Q: Which surface does this nanobody cover on its target, the phage gp6-like head-tail connector protein from Bacillales?

Target: MSSLENVKLILDLFNCNETEEQLINLYLSRAANFVKNYCQIIDIPENLTSVIEDIAVIKYQLRGVEGIKSEGKGSLSESYIDSLPLDIIQQLDAHKDDRMVDIV

Starting binder: EVQLVESGGGVVQPGGSLRLSCAASGFTSTIDIMYWYRQAAGIERELIASIRRDGSTKYVDSVKGRFTISRDNSENTMYLQMNSLRAEDTGLYYCAAAGWTSGGFFPRANYWGQGTLVTVSS

Folding the sequences together gives this model.
């Protein structure tokens, strides 16, 4: 199944219109870019697809003007990561640890 | 581990009816949501209906009023009653289940049946 279809199922969205699908795809793209940057990778491995979908669901559910509570602290650390659950960050950190192999 | 087995597919005339069954076995207490999907030749698999453990249901617009999903939690069995069948309902019908499994923050449709074929032909 595609990531769009997985996110639609998790969000319980039946009969999505084109605008709603485009919005979900935007959240998926932003989540993928975040994961690439956080894990310092170019290509998304299959085992991170579910993490990207989870992030997209979380961000989609938080969409709105008031979603970023720590934004006014005057630093860039008040970022995309602030609203992510610790469980998600721990999964990303575990992936980085698995990739801590010497590469010639 | 959860295993899903569909049955009840067959050949039926337009306007006819079929009742599909999906029997779940294994660690079925972890299942929250069950789904029916269908796949016509050359087309992506499409979601058609869902049912939660509490009995609440959802349908895509193309089957509303013709199909009824139901669930017997004591038998771990889900059903799809299909009425007023049309040629475009022809396809392979899959049962899927979402539950709490390791590896995800949200439950996912991780369990799938092999499908049962429905042919609507004149």
């Amino acid at each position: 199944m595609s990531s769009l279809e997985n996110v639609k199922l998790i969000l319980d969205l039946f009969n999505c219109n084109e605008t709603e699908e485009q919005l979900i795809n935007l959240y998926l793209s932003r989540a993928a870019n975040f994961v690439k940057n956080y894990c310092q990778i170019i290509d998304i491995p299959e085992n991170l697809t579910s993490v990207i979908e989870d992030i997209a669901v979380i961000k989609y559910q938080l969409r709105g003007v008031e979603g970023i509570k720590s934004e006014g602290k005057g630093s860039l650390s008040e970022s995309y990561i602030d609203s992510l659950p610790l469980d998600i960050i721990q999964q990303l950190d575990a992936h980085k640890d698995d990739r801590m192999v010497d590469i010639v | 581990e959860v295993q899903l087995v569909e049955s009840g597919g067959g050949v039926v005339q337009p306007g006819g009816s079929l009742r599909l069954s999906c029997a779940a076995s294994g660690f079925t207490s972890t299942i929250d949501i069950m789904y029916w999907y269908r796949q016509a030749a050359g087309i992506e698999r499409e979601l058609i209906a869902s049912i939660r453990r509490d009995g609440s249901t959802k349908y895509v617009d193309s089957v509303k009023g013709r199909f009824t999903i139901s669930r017997d939690n004591s038998e771990n069995t889900m059903y799809l009653q299909m009425n007023s069948l049309r040629a475009e309902d022809t396809g392979l019908y899959y049962c899927a289940a979402a539950g709490w499994t390791s590896g995800g923050f949200f439950p996912r449709a991780n369990y799938w049946g092999q499908g049962t074929l429905v042919t609507v032909s004149s």

A: A mostly helical one. With each chain numbered sequentially, the binder's CDR3 lies against target I10, S50, E53, D54, V57, I58, P85, D87 and I88. CDR1, CDR2 and the framework cover target M1, L9, D12, F14 and N15. All structures and outcomes here are computed, not measured.

Q: Is G104S predicted to improve or worsen binding?

A: Improve it, so this becomes the parent, the design that later changes build on. In CDR3, glycine grazes target D54, and serine also grazes target S50. Binder F106 gains a backbone hydrogen bond to target D54, while binder R108 loses its packing against target S50. Serine, being less flexible, may steady the loop.

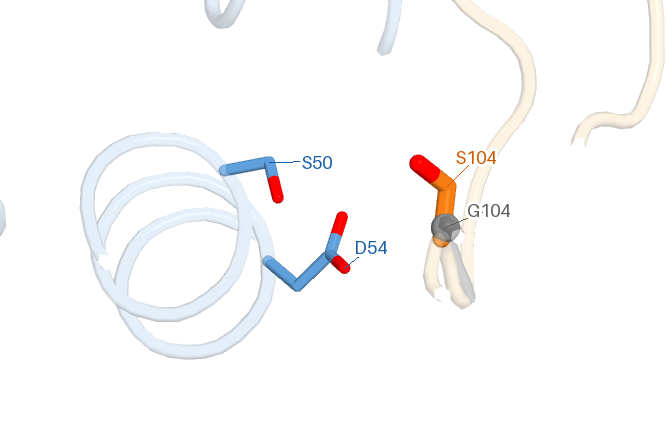
G104S, with the old residue gray, the new one orange, and target S50 and D54 blue. The close-ups each come from a single predicted structure, whose polar contacts are dashed; some don't hold up in repeat predictions, and the text doesn't count them.

Q: Does Y59F reduce predicted affinity?

A: No, it seems steady, and the parent stays. Either ring at this CDR2 position only brushes target F14 and N15, so the hydroxyl appears dispensable. Binder R108 picks up contact with target N6 and S50, to no evident benefit.

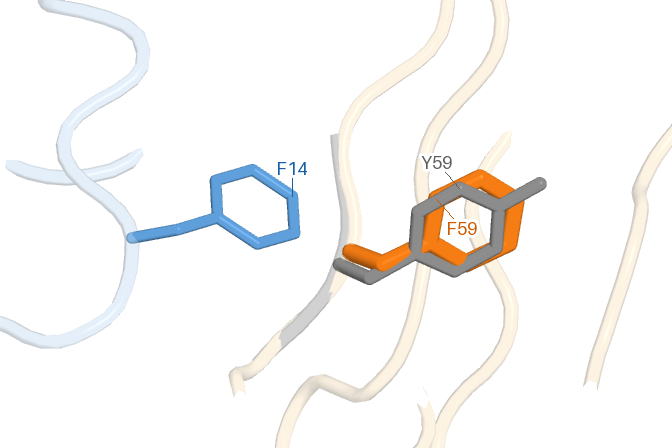
Y59F beside target F14.

Q: Does F105W/R108K make a weaker binder in the model?

A: Yes, far weaker. Both CDR3 replacements keep the old contacts: tryptophan with target D54, I58, P85 and I88, adding D87, and lysine with target I10, S50, E53 and D54. However, binder F106 loses its backbone hydrogen bond to target D54, and binder V60 leaves target F14. The bulkier ring or the shorter basic side chain may shift the fit.

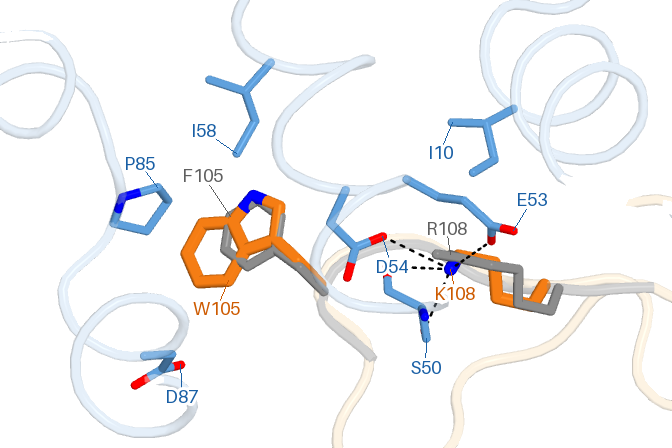
F105W/R108K among target I10, S50, E53, D54, I58, P85 and D87.

Q: Is binding expected to get worse or better with Y59D/F106Y?

A: Most likely neither, so the parent stands. Aspartate stays at the fringe of target F14 and N15. In CDR3, tyrosine keeps phenylalanine's contacts with target I10, D54, V57 and I58 and adds a hydrogen bond to target Q61. The backbone of binder G103 also bonds to target Q91. These bonds may only repay the cost of displacing water.

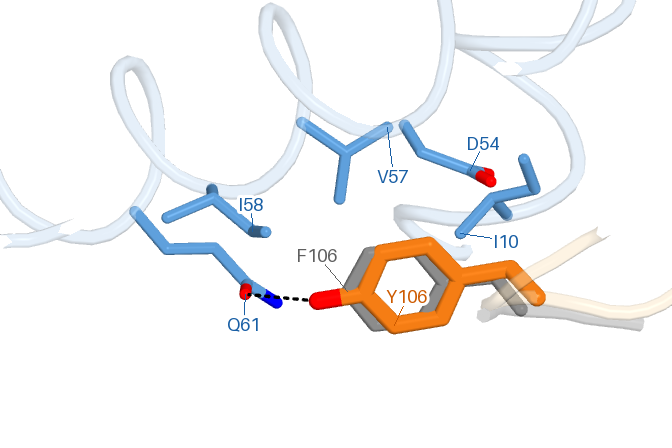
F106Y with target I10, D54, V57, I58 and Q61.

Q: Does K58T/A109I improve or worsen predicted binding?

A: It improves it greatly, and both changes join G104S in the parent. In CDR2, threonine still rests against target D12 and F14, though without lysine's hydrogen bond to the D12 backbone. In CDR3, isoleucine presses against target L9, which alanine hardly reaches. Binder Y35 now meets target F14, and binder R52 bonds to the backbone of target I10. Better burial of this hydrophobic patch is a plausible reason, but neither change is seen alone.

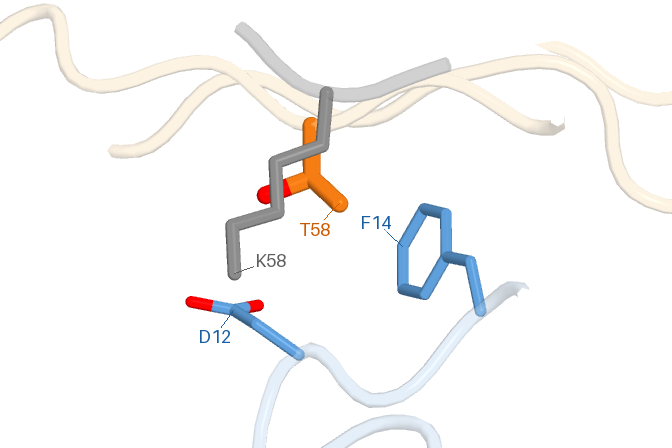
K58T beside target D12 and F14.

Q: Does F105E lower the computed affinity?

A: Yes, it seems to fall sharply. The parent's phenylalanine lies against target D54, I58, P85 and I88, whereas the variant cannot be placed reliably. Glutamate probably suits neither the hydrophobic surface nor the nearby acids, target D54 and D87.

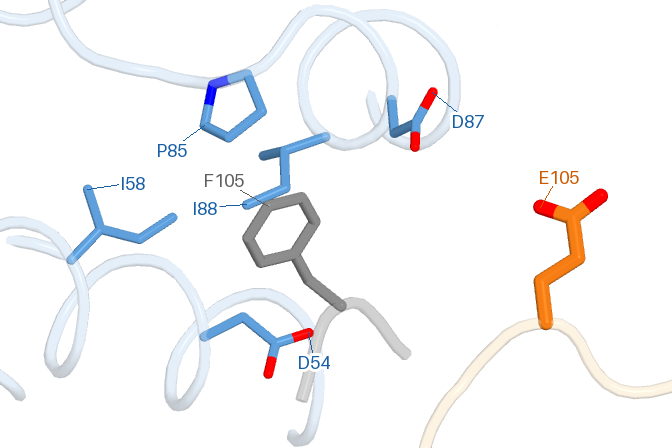
F105E laid onto the parent's pose, with target D54, I58, P85, D87 and I88.

Q: Is P107K/I109L predicted to make a weaker binder?

A: Yes, much weaker, with no dependable bound structure. In the parent's CDR3, proline skims target I10 and isoleucine covers target L9. Lost rigidity, added charge or different branching could each be responsible.

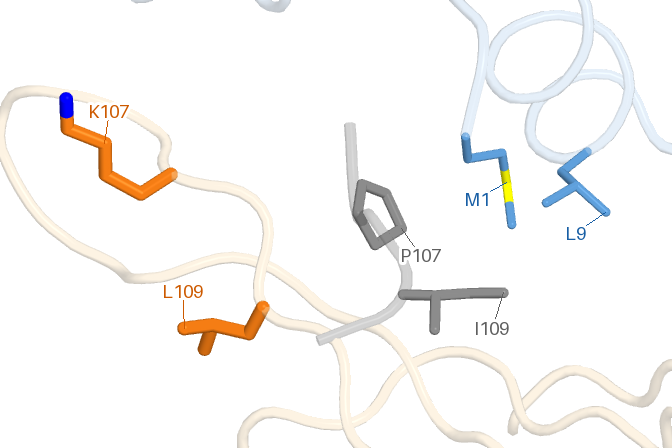
P107K/I109L on the parent's pose, with target M1 and L9.

Q: Does modelled binding get worse or better with P107S?

A: Far worse, most likely, and the binder's position becomes uncertain. Proline's slight contact with target I10 hardly explains that. Its ring restricts the backbone, so it may hold binder F106 and R108 in place on either side.

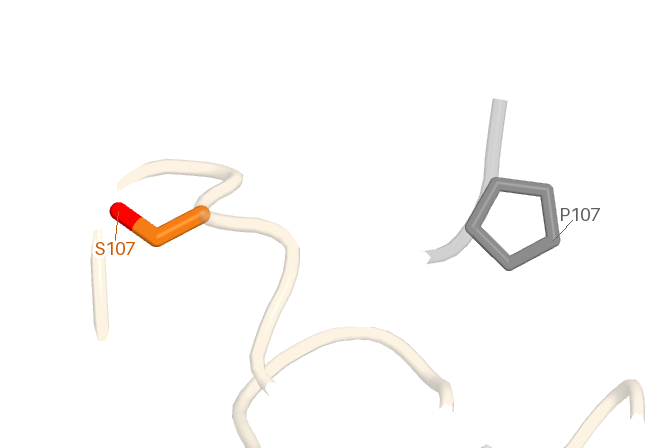
P107S on the parent's pose, with no target residue near enough to draw.

Q: Should T58K/F106L improve or worsen binding?

A: The prediction is much worse, with no clear placement. This step restores lysine beside target D12 and F14 and removes the ring lying against target I10, D54, V57 and I58. Earlier designs settle onto the target with that lysine, so leucine is the likelier cause, though it is not isolated.

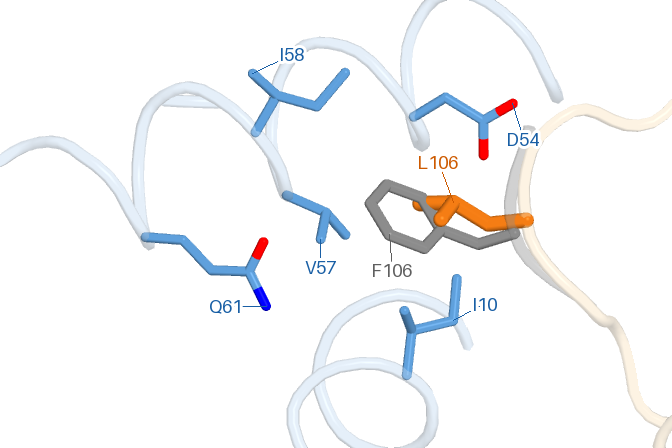
F106L with target I10, D54, V57, I58 and Q61.

Q: Does F105D reduce the expected affinity?

A: Yes, steeply, and no trustworthy arrangement emerges. Like glutamate, aspartate presumably gives up the ring's cover of target I58, P85 and I88 while bringing negative charge near target D54.

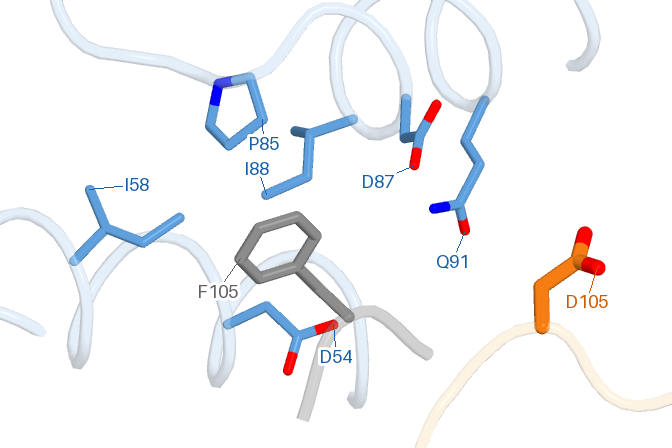
F105D on the parent's pose, with target D54, I58, P85, D87, I88 and Q91.

Q: Does F106M weaken binding in the prediction?

A: Yes, greatly, leaving the new contacts undefined. Methionine is hydrophobic but flexible, which suggests that the site formed by target I10, D54, V57 and I58 needs the flat shape of an aromatic ring.

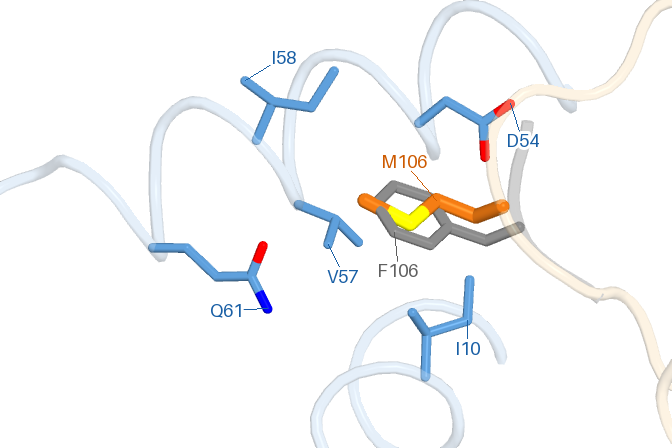
F106M with target I10, D54, V57, I58 and Q61.

Q: Is predicted binding worse or better with G103S/F106M?

A: Much worse, most likely, and the complex is unresolved. The parent's CDR3 glycine lightly touches target S50, V51, D54 and Q91. Serine there does not make up for the missing ring, and since F106M alone does badly, serine's own effect is unknown.

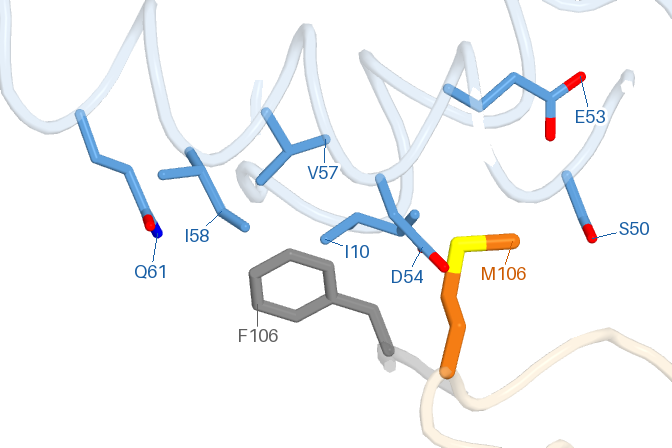
F106M on the parent's pose, with target residues including I10, D54, V57 and I58.

Q: Does S104Y/F105S help or hurt computed binding?

A: It hurts badly, and the model finds no firm placement. Tyrosine adds bulk where serine brushes target S50, D54 and Q91, while F105S removes the ring from target I58, P85 and I88. Either could be costly, and a ring one position earlier is apparently no substitute.

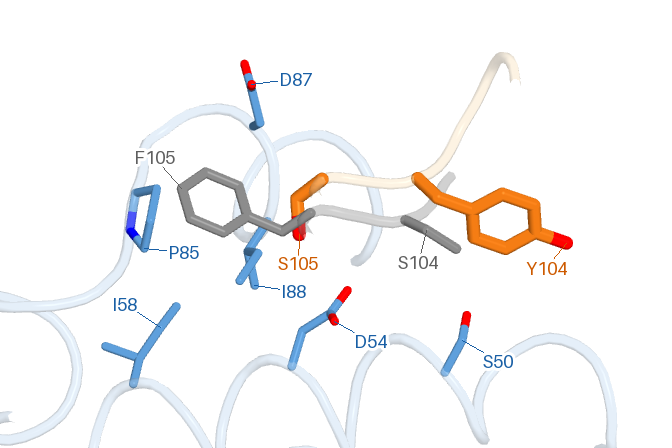
S104Y/F105S on the parent's pose, with target S50, D54, I58, P85, D87 and I88.

Q: Does F105L/P107S reduce predicted affinity?

A: Yes, it seems to drop a long way, with no reliable contacts to compare. Leucine offers less surface to target I58, P85 and I88, but P107S alone is enough for a large loss, so this step says little about leucine.

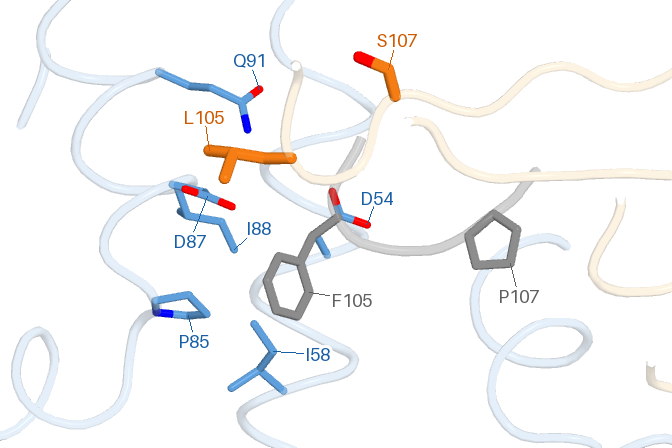
F105L/P107S on the parent's pose, with target D54, I58, P85, D87, I88 and Q91.

Q: Is W100K expected to make a weaker binder?

A: No, a stronger one is predicted, and the change enters the parent. Neither residue at this CDR3 position touches the target consistently, though binder F105 gains contact with target D87. The contacts leave the gain largely unexplained. Lysine might suit an exposed position better, or complement the acidic target from a distance.

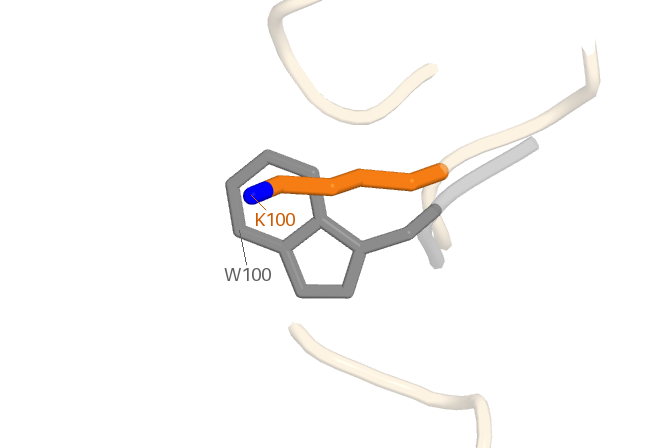
W100K, with no target residue near enough to draw.

Q: Does modelled binding get worse or better with F105L/R108K?

A: Far worse, most likely, without a settled bound position. The parent's ring spans target D54, I58, P85, D87 and I88. Its arginine lies along target N6 and I10, bonds to the backbone of target S50 and forms salt bridges with target E53 and D54. Leucine and lysine preserve hydrophobicity and charge, so shape probably matters at one or both sites.

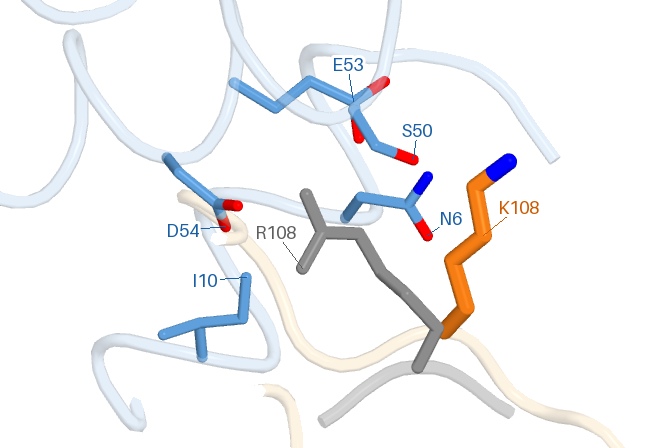
R108K on the parent's pose, with target N6, I10, S50, E53 and D54.

Q: Does F106V improve or worsen predicted binding?

A: It worsens it severely, and where the binder sits is unclear. Short, branched valine probably cannot reach from target I10 to V57 and I58 as phenylalanine does.

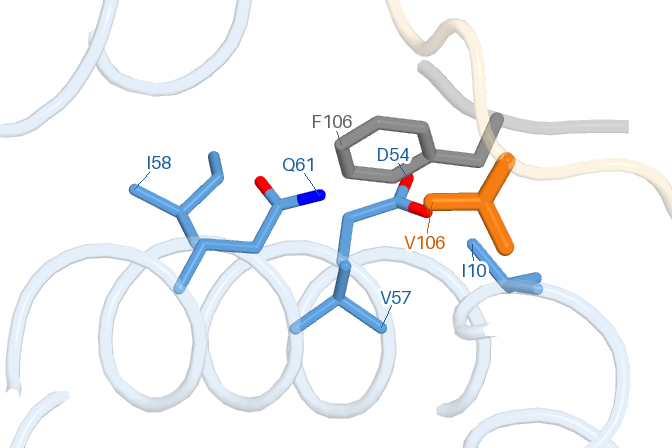
F106V on the parent's pose, with target I10, D54, V57, I58 and Q61.

Q: Which design comes out best overall?

A: The one carrying K58T/W100K/G104S/A109I. It is predicted to bind far better than the start, with a confidently modelled interface.

Its sequence: EVQLVESGGGVVQPGGSLRLSCAASGFTSTIDIMYWYRQAAGIERELIASIRRDGSTTYVDSVKGRFTISRDNSENTMYLQMNSLRAEDTGLYYCAAAGKTSGSFFPRINYWGQGTLVTVSS

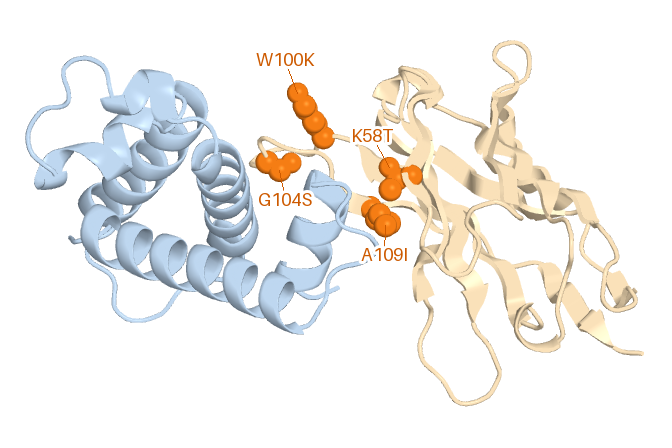
The whole final complex, with the target pale blue, the binder pale orange and side chains that differ from the start as orange spheres.

Q: What does this target want from a binder?

A: The predictions favor two aromatic rings in CDR3: binder F105 over target I58, P85 and I88, and binder F106 against target I10, V57 and I58, where tyrosine also appears tolerated. Both hydrogen-bond through their backbones to target D54. Binder S104 and P107 seem to support this loop, and binder R108 pairs with target E53 and D54.

Around target L9, D12 and F14, they favor binder T58 and I109 as a pair, alongside the packing of binder Y35 and L47 and the salt bridge from binder R52. Away from direct contact, they prefer lysine to tryptophan at binder position 100.

In the binder, they argue against acids at 105, non-aromatic side chains at 106 and losing the proline at 107. F105W and R108K also call for caution, though neither is seen alone.